# Recognizing a charged and nonpolar surface on ATP synthase subunit delta

A surface that mixes hydrocarbon with charge poses two problems for a binder. Nonpolar patches call for side chains of complementary shape, while charged groups need partners that repay the loss of their surrounding water. The site considered here, on ATP synthase subunit delta from Erysipelotrichaceae, has both: helices bearing leucines, alanines and aromatic rings, and nearby stretches rich in basic residues.

Target sequence: MASVIASRYAQALFELAKQEDLLDVCKEDLQTVAAGMIQYPELFALLKHPRINKKERKDILMKSFAGGQTYVMNFLKLLIDRNRFASIKDIEKRYQELYNEEKGIEIAYIQTAKPLDEAEEQQIVDMLKAKLKKDIIPKVKVEPELIAGLRIQVAGDVLDNSARNRLQRLKEQAKNS

Starting binder, a 78-residue minibinder: MSNSSDSAYREFRRELRRIYDRLIDLYDILMAKASSGGAARRFLERVSDAIDFVQELLDEDEPEDTPEELMRMIRDED

Co-folded model of the target and the binder:
Amino acid sequence: MASVIASRYAQALFELAKQEDLLDVCKEDLQTVAAGMIQYPELFALLKHPRINKKERKDILMKSFAGGQTYVMNFLKLLIDRNRFASIKDIEKRYQELYNEEKGIEIAYIQTAKPLDEAEEQQIVDMLKAKLKKDIIPKVKVEPELIAGLRIQVAGDVLDNSARNRLQRLKEQAKNS
Amino acid sequence: MSNSSDSAYREFRRELRRIYDRLIDLYDILMAKASSGGAARRFLERVSDAIDFVQELLDEDEPEDTPEELMRMIRDED
Repeated sequence: MASVIASRYAQALFELAKQEDLLDVCKEDLQTVAAGMIQYPELFALLKHPRINKKERKDILMKSFAGGQTYVMNFLKLLIDRNRFASIKDIEKRYQELYNEEKGIEIAYIQTAKPLDEAEEQQIVDMLKAKLKKDIIPKVKVEPELIAGLRIQVAGDVLDNSARNRLQRLKEQAKNS
Repeated sequence: MSNSSDSAYREFRRELRRIYDRLIDLYDILMAKASSGGAARRFLERVSDAIDFVQELLDEDEPEDTPEELMRMIRDED
């Protein structure tokens, strides 16, 4: 239920931002607000508190995020007016998804047994770009438990050529043969 | 011409709103006492999560603005 409401609000802001050529600015401002709510949970509680006067909540909002893009600030005031400010984190997540879809971006979660240098990372990115026909943002994490090789999760697919996985397959093959 | 399922549903929503109000009362009590961190802060977070959940349930029957109305309101800040 929250995801449906969050999606409706995120889609409205996204479409407006697209029409006005403000997609990047609105993305950055929403990210800042959502991060602020995580970092300052007492502020978040005040802004979503239904018994605090809406004008007071808007005043606190304006002081906390001064200099935000006009449409984003209007959007946040609207969330207060509709008592939807609690959904701000889900709204930001949905906006980011719409943004990535619009820009042809996929995030690739790359687990490696050993650290990658820049050239190795770029080779993986280039391979994924060619395969998926999209821009790739790599998120690399070192996982020694893989023993050797890579595990890549992108666009709902998993590619796992790690030594851990190869050993597991050999173990299963020995059991079945 | 009301039927009992409509009446029971209205009573359910009334009780849900009472729970919502009680959770807000609890949150305000915890805030007034929470100069200390630790457990009090974790209780505030959990109570706030419960408030959010109940608010979602209360909001299920509320009228929703259309995407066009939302866009107009975002453009028209004055």

Every structure and outcome here is computed by prediction, and none has been tested experimentally.

At the start, binder helix 1 lies against the target's H49–P50–R51 loop. Helix 2 and the following loop offer acidic groups to target K48, R82 and R84, and helix 3 rests on a nonpolar patch that includes target A12, L16, F75 and L78. Replacements are always in the binder, and each step is compared with the current lead, initially the starting design.

## I24→V/L70→F/I74→V

Introducing I24→V/L70→F/I74→V is predicted to lower binding. V24 keeps the contacts with target P50 and R51, but the shorter V74 no longer reaches target A12 or L13. F70 gives up target R8 for F75 and L78, and binder M71 also loses target A12. Poorer packing of helix 3 is a plausible cause, though no single replacement can be blamed. The starting design remains the lead.

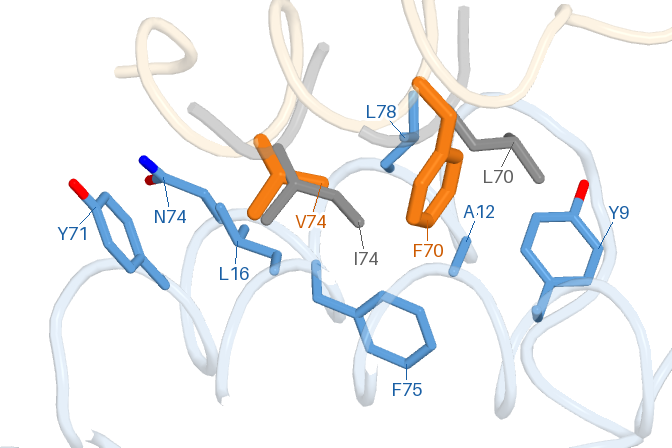
I74→V and L70→F near target Y9, A12, L16 and F75, with old side chains gray, new ones orange and target residues blue. Only one of the repeated predictions is pictured each time, with dashes for its possible hydrogen bonds; some don't hold up in repeat predictions, and the text doesn't count them.

## D52→L/E56→R

When D52→L/E56→R is assessed, the variant is predicted to bind less strongly than the current lead. L52 trades a salt bridge with target K48 for packing against target A86, and R56 finds no lasting partner. Binder D21 also loses its bonds to target R51. Removing two acids and adding a base probably suits this basic region poorly, and the pair is dropped.

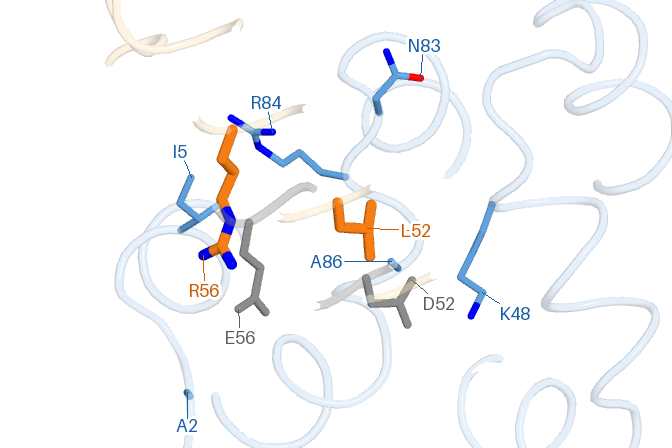
D52→L and E56→R with target A2, K48, R84 and A86.

## D25→T/D59→N/D76→G

The set D25→T/D59→N/D76→G outperforms the current lead in the predictions. T25 holds target R51 by a hydrogen bond in place of a salt bridge. N59 gives up the salt bridge to target R84 but still lies against it, and adds a hydrogen bond to the backbone of target N83. G76 only grazes target N74. An amide can donate a hydrogen bond where a carboxylate cannot, which may help at 59, but the credit belongs to the set. All three are carried forward.

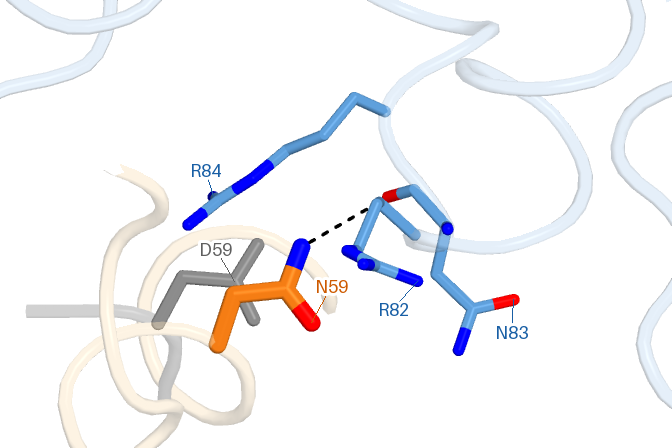
D59→N beside target R82, N83 and R84.

## R75→S

Should R75→S be made, recognition is expected to continue about unaltered. The arginine lies against target L16 and Y71, hydrogen-bonds to Q19 and pairs with E20, whereas serine keeps only the L16 contact. The polar bonds apparently contribute little on balance, perhaps because water serves those groups nearly as well. The lead retains R75.

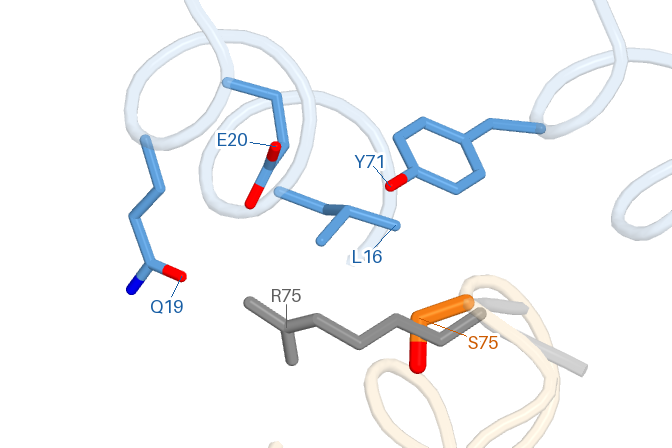
R75→S with target L16, Q19, E20 and Y71.

## D65→Y

Introducing D65→Y raises predicted binding. The aspartate's salt bridge with target R82 gives way to a ring lying against that arginine, while binder E62 takes up the ionic pairing. Binder E60 also gains a contact with target M1. Arginine's flat, charged group associates well with aromatic rings, so R82 may benefit from having both kinds of partner. Y65 joins the lead.

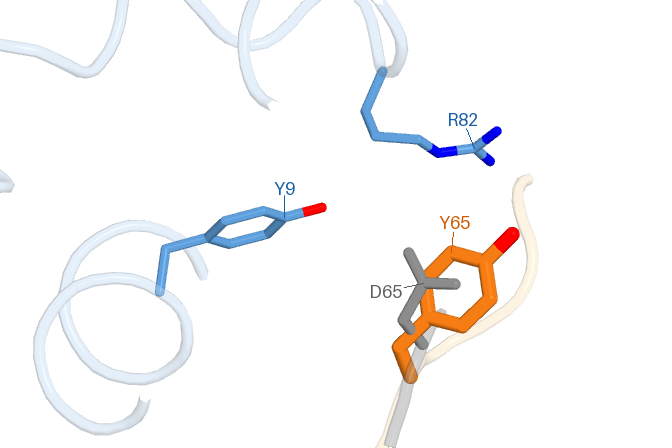
D65→Y near target Y9 and R82.

## D28→Q/E56→S/E62→P

Assessed for binding, D28→Q/E56→S/E62→P is predicted to be far weaker than the current lead, and the variant has no reliable placement on the target. In the lead, D28 bonds to target H49 and R51, E56 touches target A2, and E62 pairs with target R82. Losing salt bridges at two separate places could explain the result, as could proline's restriction of the loop. The set is discarded.

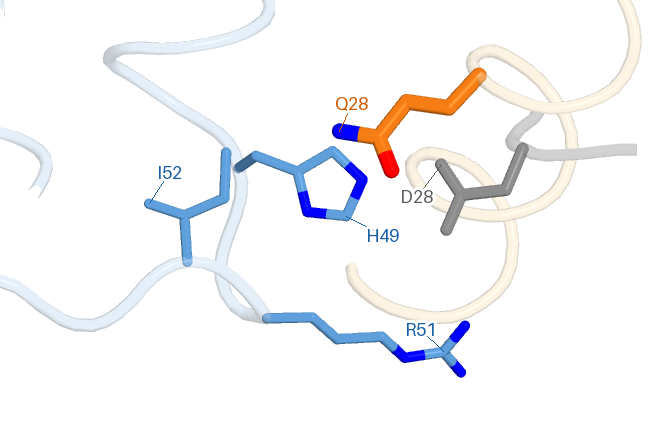
D28→Q near target H49, R51 and I52, with the variant superimposed on the earlier design's pose.

## Y20→L/Y65→F

Against the current lead, Y20→L/Y65→F underperforms in the model. L20 loses the tyrosine's contact with target P50, while F65 still lies against target R82 but has no hydroxyl to offer it. The uncovered proline is the more visible loss, although either replacement may matter. Both tyrosines stay in the lead.

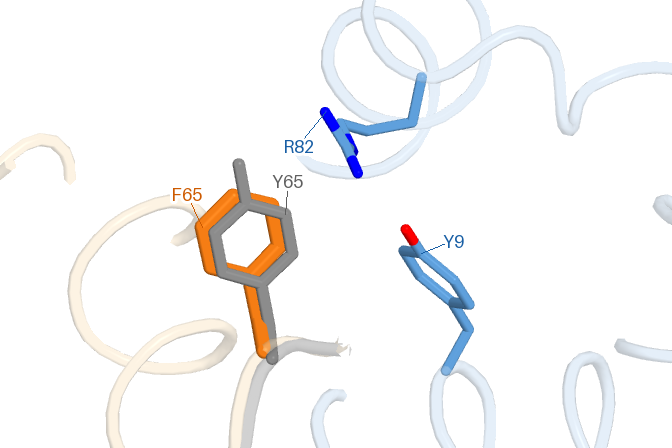
Y65→F beside target Y9 and R82.

## M31→H/L70→Y/R75→Y

Should M31→H/L70→Y/R75→Y be made, predicted recognition deteriorates sharply, leaving no dependable bound arrangement. Rings replace M31, which touches target E42, L70, which sits against target R8, Y9 and A12, and R75, near target L16. Since position 75 tolerates losing most of its contacts, added bulk, perhaps at 70, is a likelier cause than the missing arginine. None is kept.

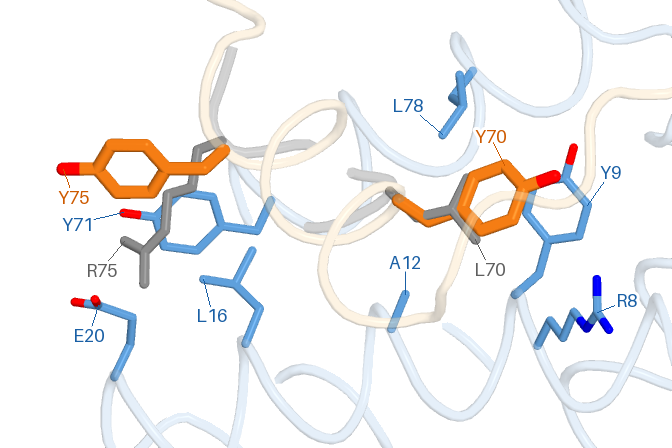
R75→Y and L70→Y among target R8, Y9, A12, L16, Y71 and L78.

## L70→V

Introducing L70→V is predicted to lower binding greatly. Valine still touches target Y9 and A12 but falls short of R8, and binder I74 loses target A12 as well. This lone replacement shows that nonpolar character is not enough. Valine is shorter, branches next to the backbone and is less suited to a helix, so leucine's particular shape probably matters. L70 stays.

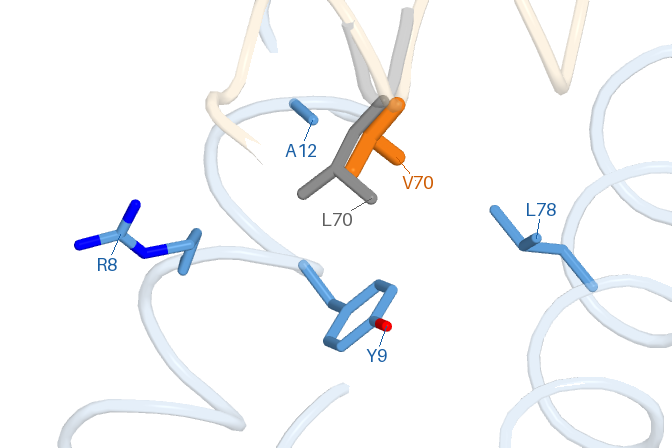
L70→V against target R8, Y9, A12 and L78.

## E11→A/T25→D

The E11→A/T25→D variant is predicted to bind about as strongly as the current lead. Position 11 has no stable target contact either way. D25 restores its salt bridge with target R51, but binder D28 loses its own, so the arginine seems simply to exchange partners. This hints that T25 was not the main source of the earlier gain. The lead is unchanged.

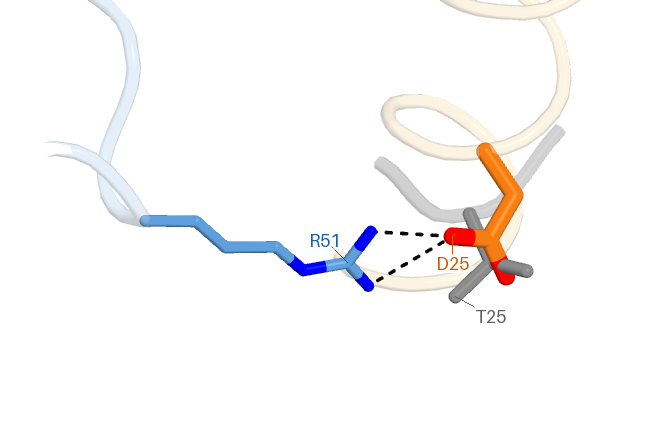
T25→D beside target R51.

## I24→T/P67→V

In the computed comparison, I24→T/P67→V outperforms the current lead. T24 preserves the contacts with target P50 and R51 using a smaller, more polar side chain. Where P67 only brushes target A12, V67 settles against both Q11 and A12. The wider footing for helix 3 is a reasonable explanation, though the two replacements are not tested apart. Both are carried forward.

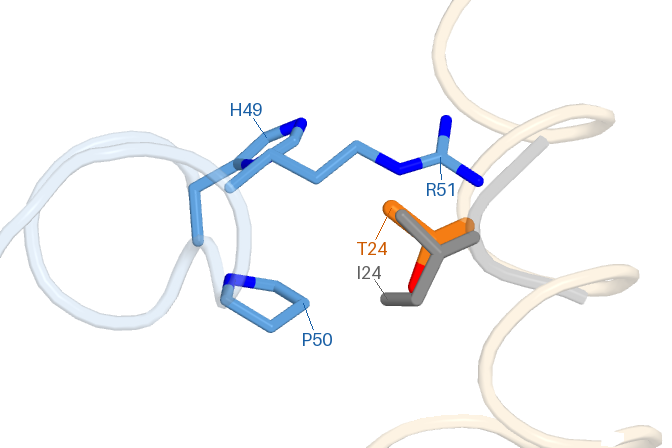
I24→T at target H49, P50 and R51.

## Y27→Q/E62→K

Should Y27→Q/E62→K be made, recognition is expected to deteriorate severely. Q27 still touches target A45, and binder M31 and A34 gain contacts nearby. K62, however, cannot pair with target R82 and only skims N83. Binder Y65 also loses a hydrogen bond to that arginine, and binder Q55 leaves target N83. Charge reversal beside R82 is the likelier culprit, and the pair is dropped.

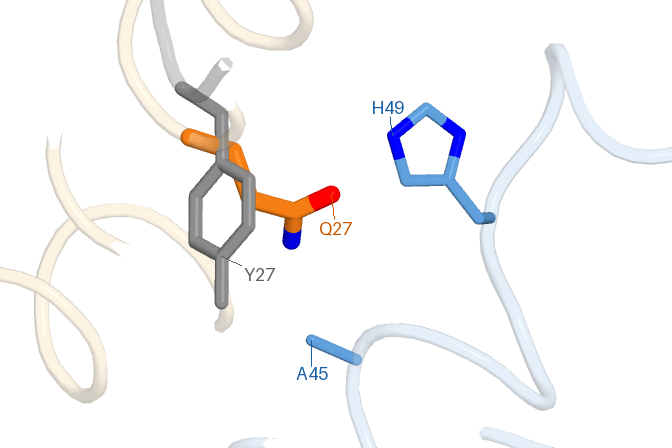
Y27→Q near target A45 and H49.

## E62→G/L70→F

Introducing E62→G/L70→F lowers predicted binding drastically, and the model cannot place the binder with confidence. Glycine removes the carboxylate that pairs with target R82, while phenylalanine puts a rigid ring where leucine meets target R8, Y9 and A12. Either could be responsible, and neither is kept.

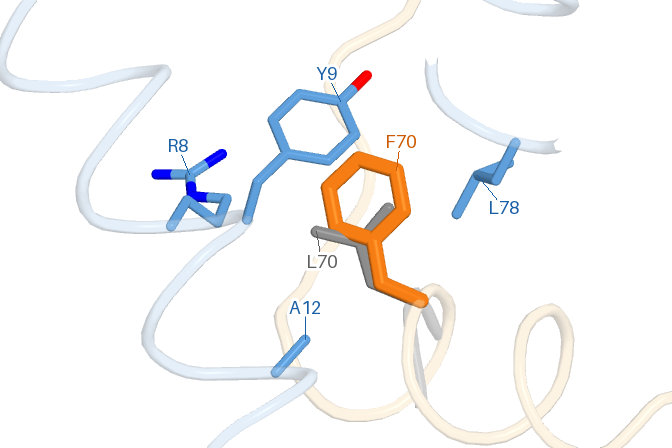
L70→F near target R8, Y9, A12 and L78.

## D28→T

With D28→T alone, the variant is predicted to bind less strongly than the current lead. Aspartate both hydrogen-bonds to target H49 and pairs with R51, whereas threonine makes only glancing contact with the histidine. Binder D21 loses its salt bridge to target R51 too. A carboxylate at 28 appears to organize the contacts around this loop, and D28 is retained.

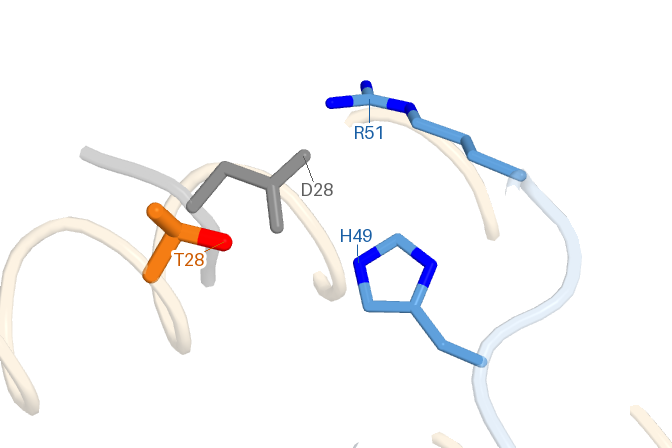
D28→T with target H49 and R51.

## E62→Y

Set against the current lead, E62→Y underperforms by a wide margin in the predictions. The salt bridge with target R82 disappears, and tyrosine finds no stable contact in return. Binder D21 loses its ionic link to target R51 and Q55 its contact with target N83, and a new bridge from binder E64 to target R84 does not compensate. Together with the proline, lysine and glycine variants, this points to a need for the acid at 62, which stays.

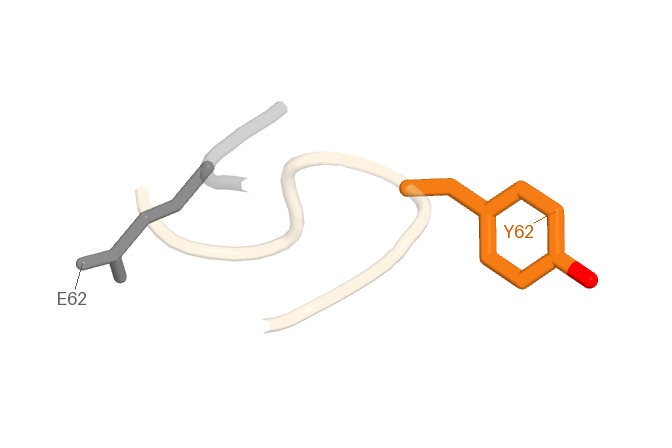
E62→Y with the old binder superimposed on the new pose, where no target residue lies close enough to be drawn.

## E56→Q/V67→M

Should E56→Q/V67→M be made, modelled recognition deteriorates greatly. Q56 loses only faint contacts with target A2 and S87, and M67 touches target Q11 and A12 just as valine does. Binder P63 even gains a backbone hydrogen bond to target R82, and I74 a contact with target L13. The contacts do not explain the loss. The lead keeps E56 and V67.

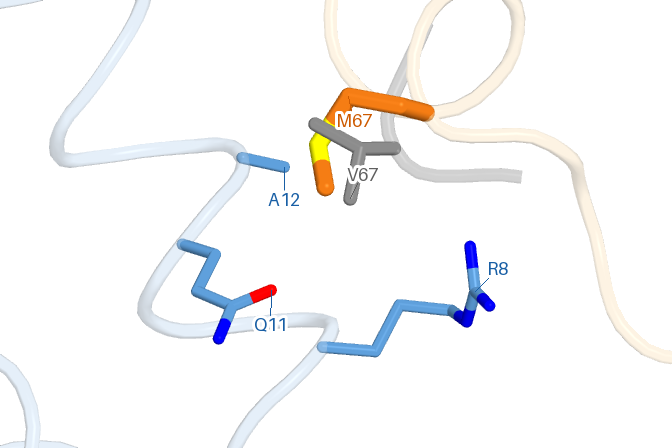
V67→M beside target R8, Q11 and A12.

## Y20→Q/I51→M

Introducing Y20→Q/I51→M is predicted to raise binding. Q20 maintains the contact with target P50, and M51 reaches that proline from helix 2, where isoleucine has no lasting contact. Binder T24 gives up its own contact with it. Unbranched, flexible side chains may enclose the proline ring better from two helices, though their separate shares are unknown. Both enter the lead.

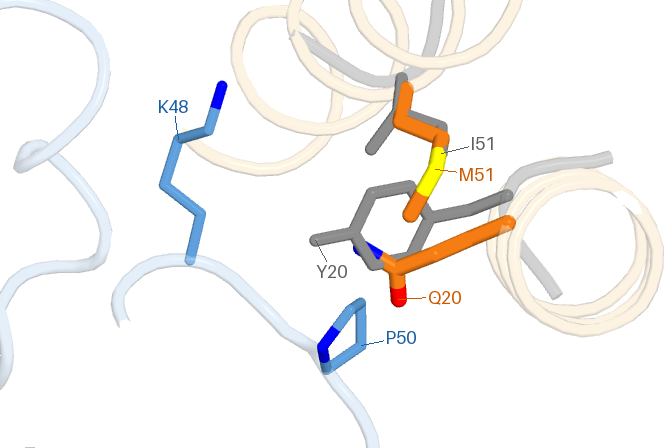
Y20→Q and I51→M around target K48 and P50.

## S7→P/T66→S

On assessment, S7→P/T66→S is predicted to bind about as strongly as the current lead. Position 7 makes no sustained target contact, and S66 grazes target R8 just as threonine does. Both lie outside the main contacts, which fits the neutral result, and neither is adopted.

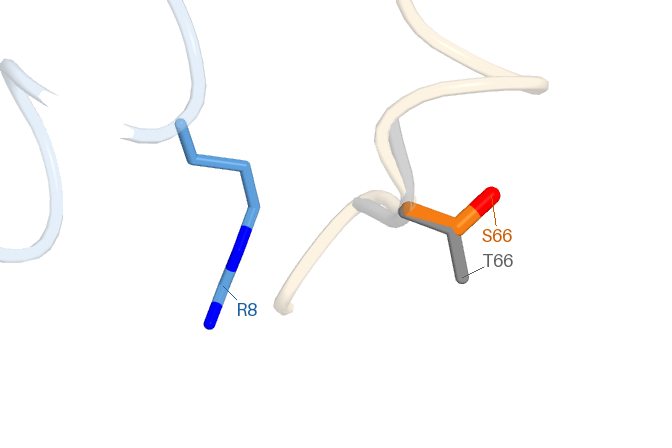
T66→S near target R8.

## The resulting design

The best design overall carries Y20→Q/I24→T/D25→T/I51→M/D59→N/D65→Y/P67→V/D76→G. It is predicted to bind far better than the starting design, with a confidently modelled interface.

Final sequence: MSNSSDSAYREFRRELRRIQDRLTTLYDILMAKASSGGAARRFLERVSDAMDFVQELLNEDEPEYTVEELMRMIRGED

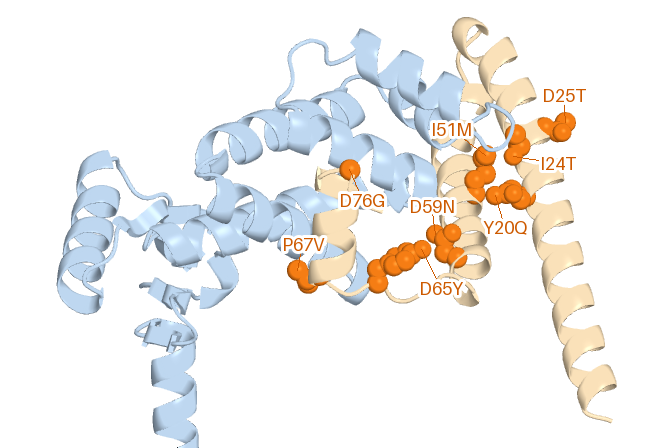
The whole final complex, with the target pale blue, the binder pale orange and the side chains that differ from the start as orange spheres.

## What the target asks of a binder

On the nonpolar patch, the predictions favor closely fitted aliphatic side chains. Binder L70 against target R8, Y9 and A12 is the clearest case, with V67, M71 and I74 extending the contact. Valine at 70 is best avoided, and aromatic rings there appear only in variants predicted to be weaker.

At the basic residues, they favor well-placed acids: binder E62 for target R82, D28 for target H49 and R51 and, less certainly, D52 for target K48. Removing these charges is the main thing to avoid. Not every acid is needed, however. Tyrosine is preferred to aspartate at 65, where it lies against target R82, and N59 belongs to a favored set that reaches the backbone of target N83.

Target P50 appears best covered, as it is by binder Q20 and M51 together. Binder positions 7, 11, 25, 66 and 75 tolerate the replacements tried, so the predictions favor exploring there while preserving L70, E62 and D28.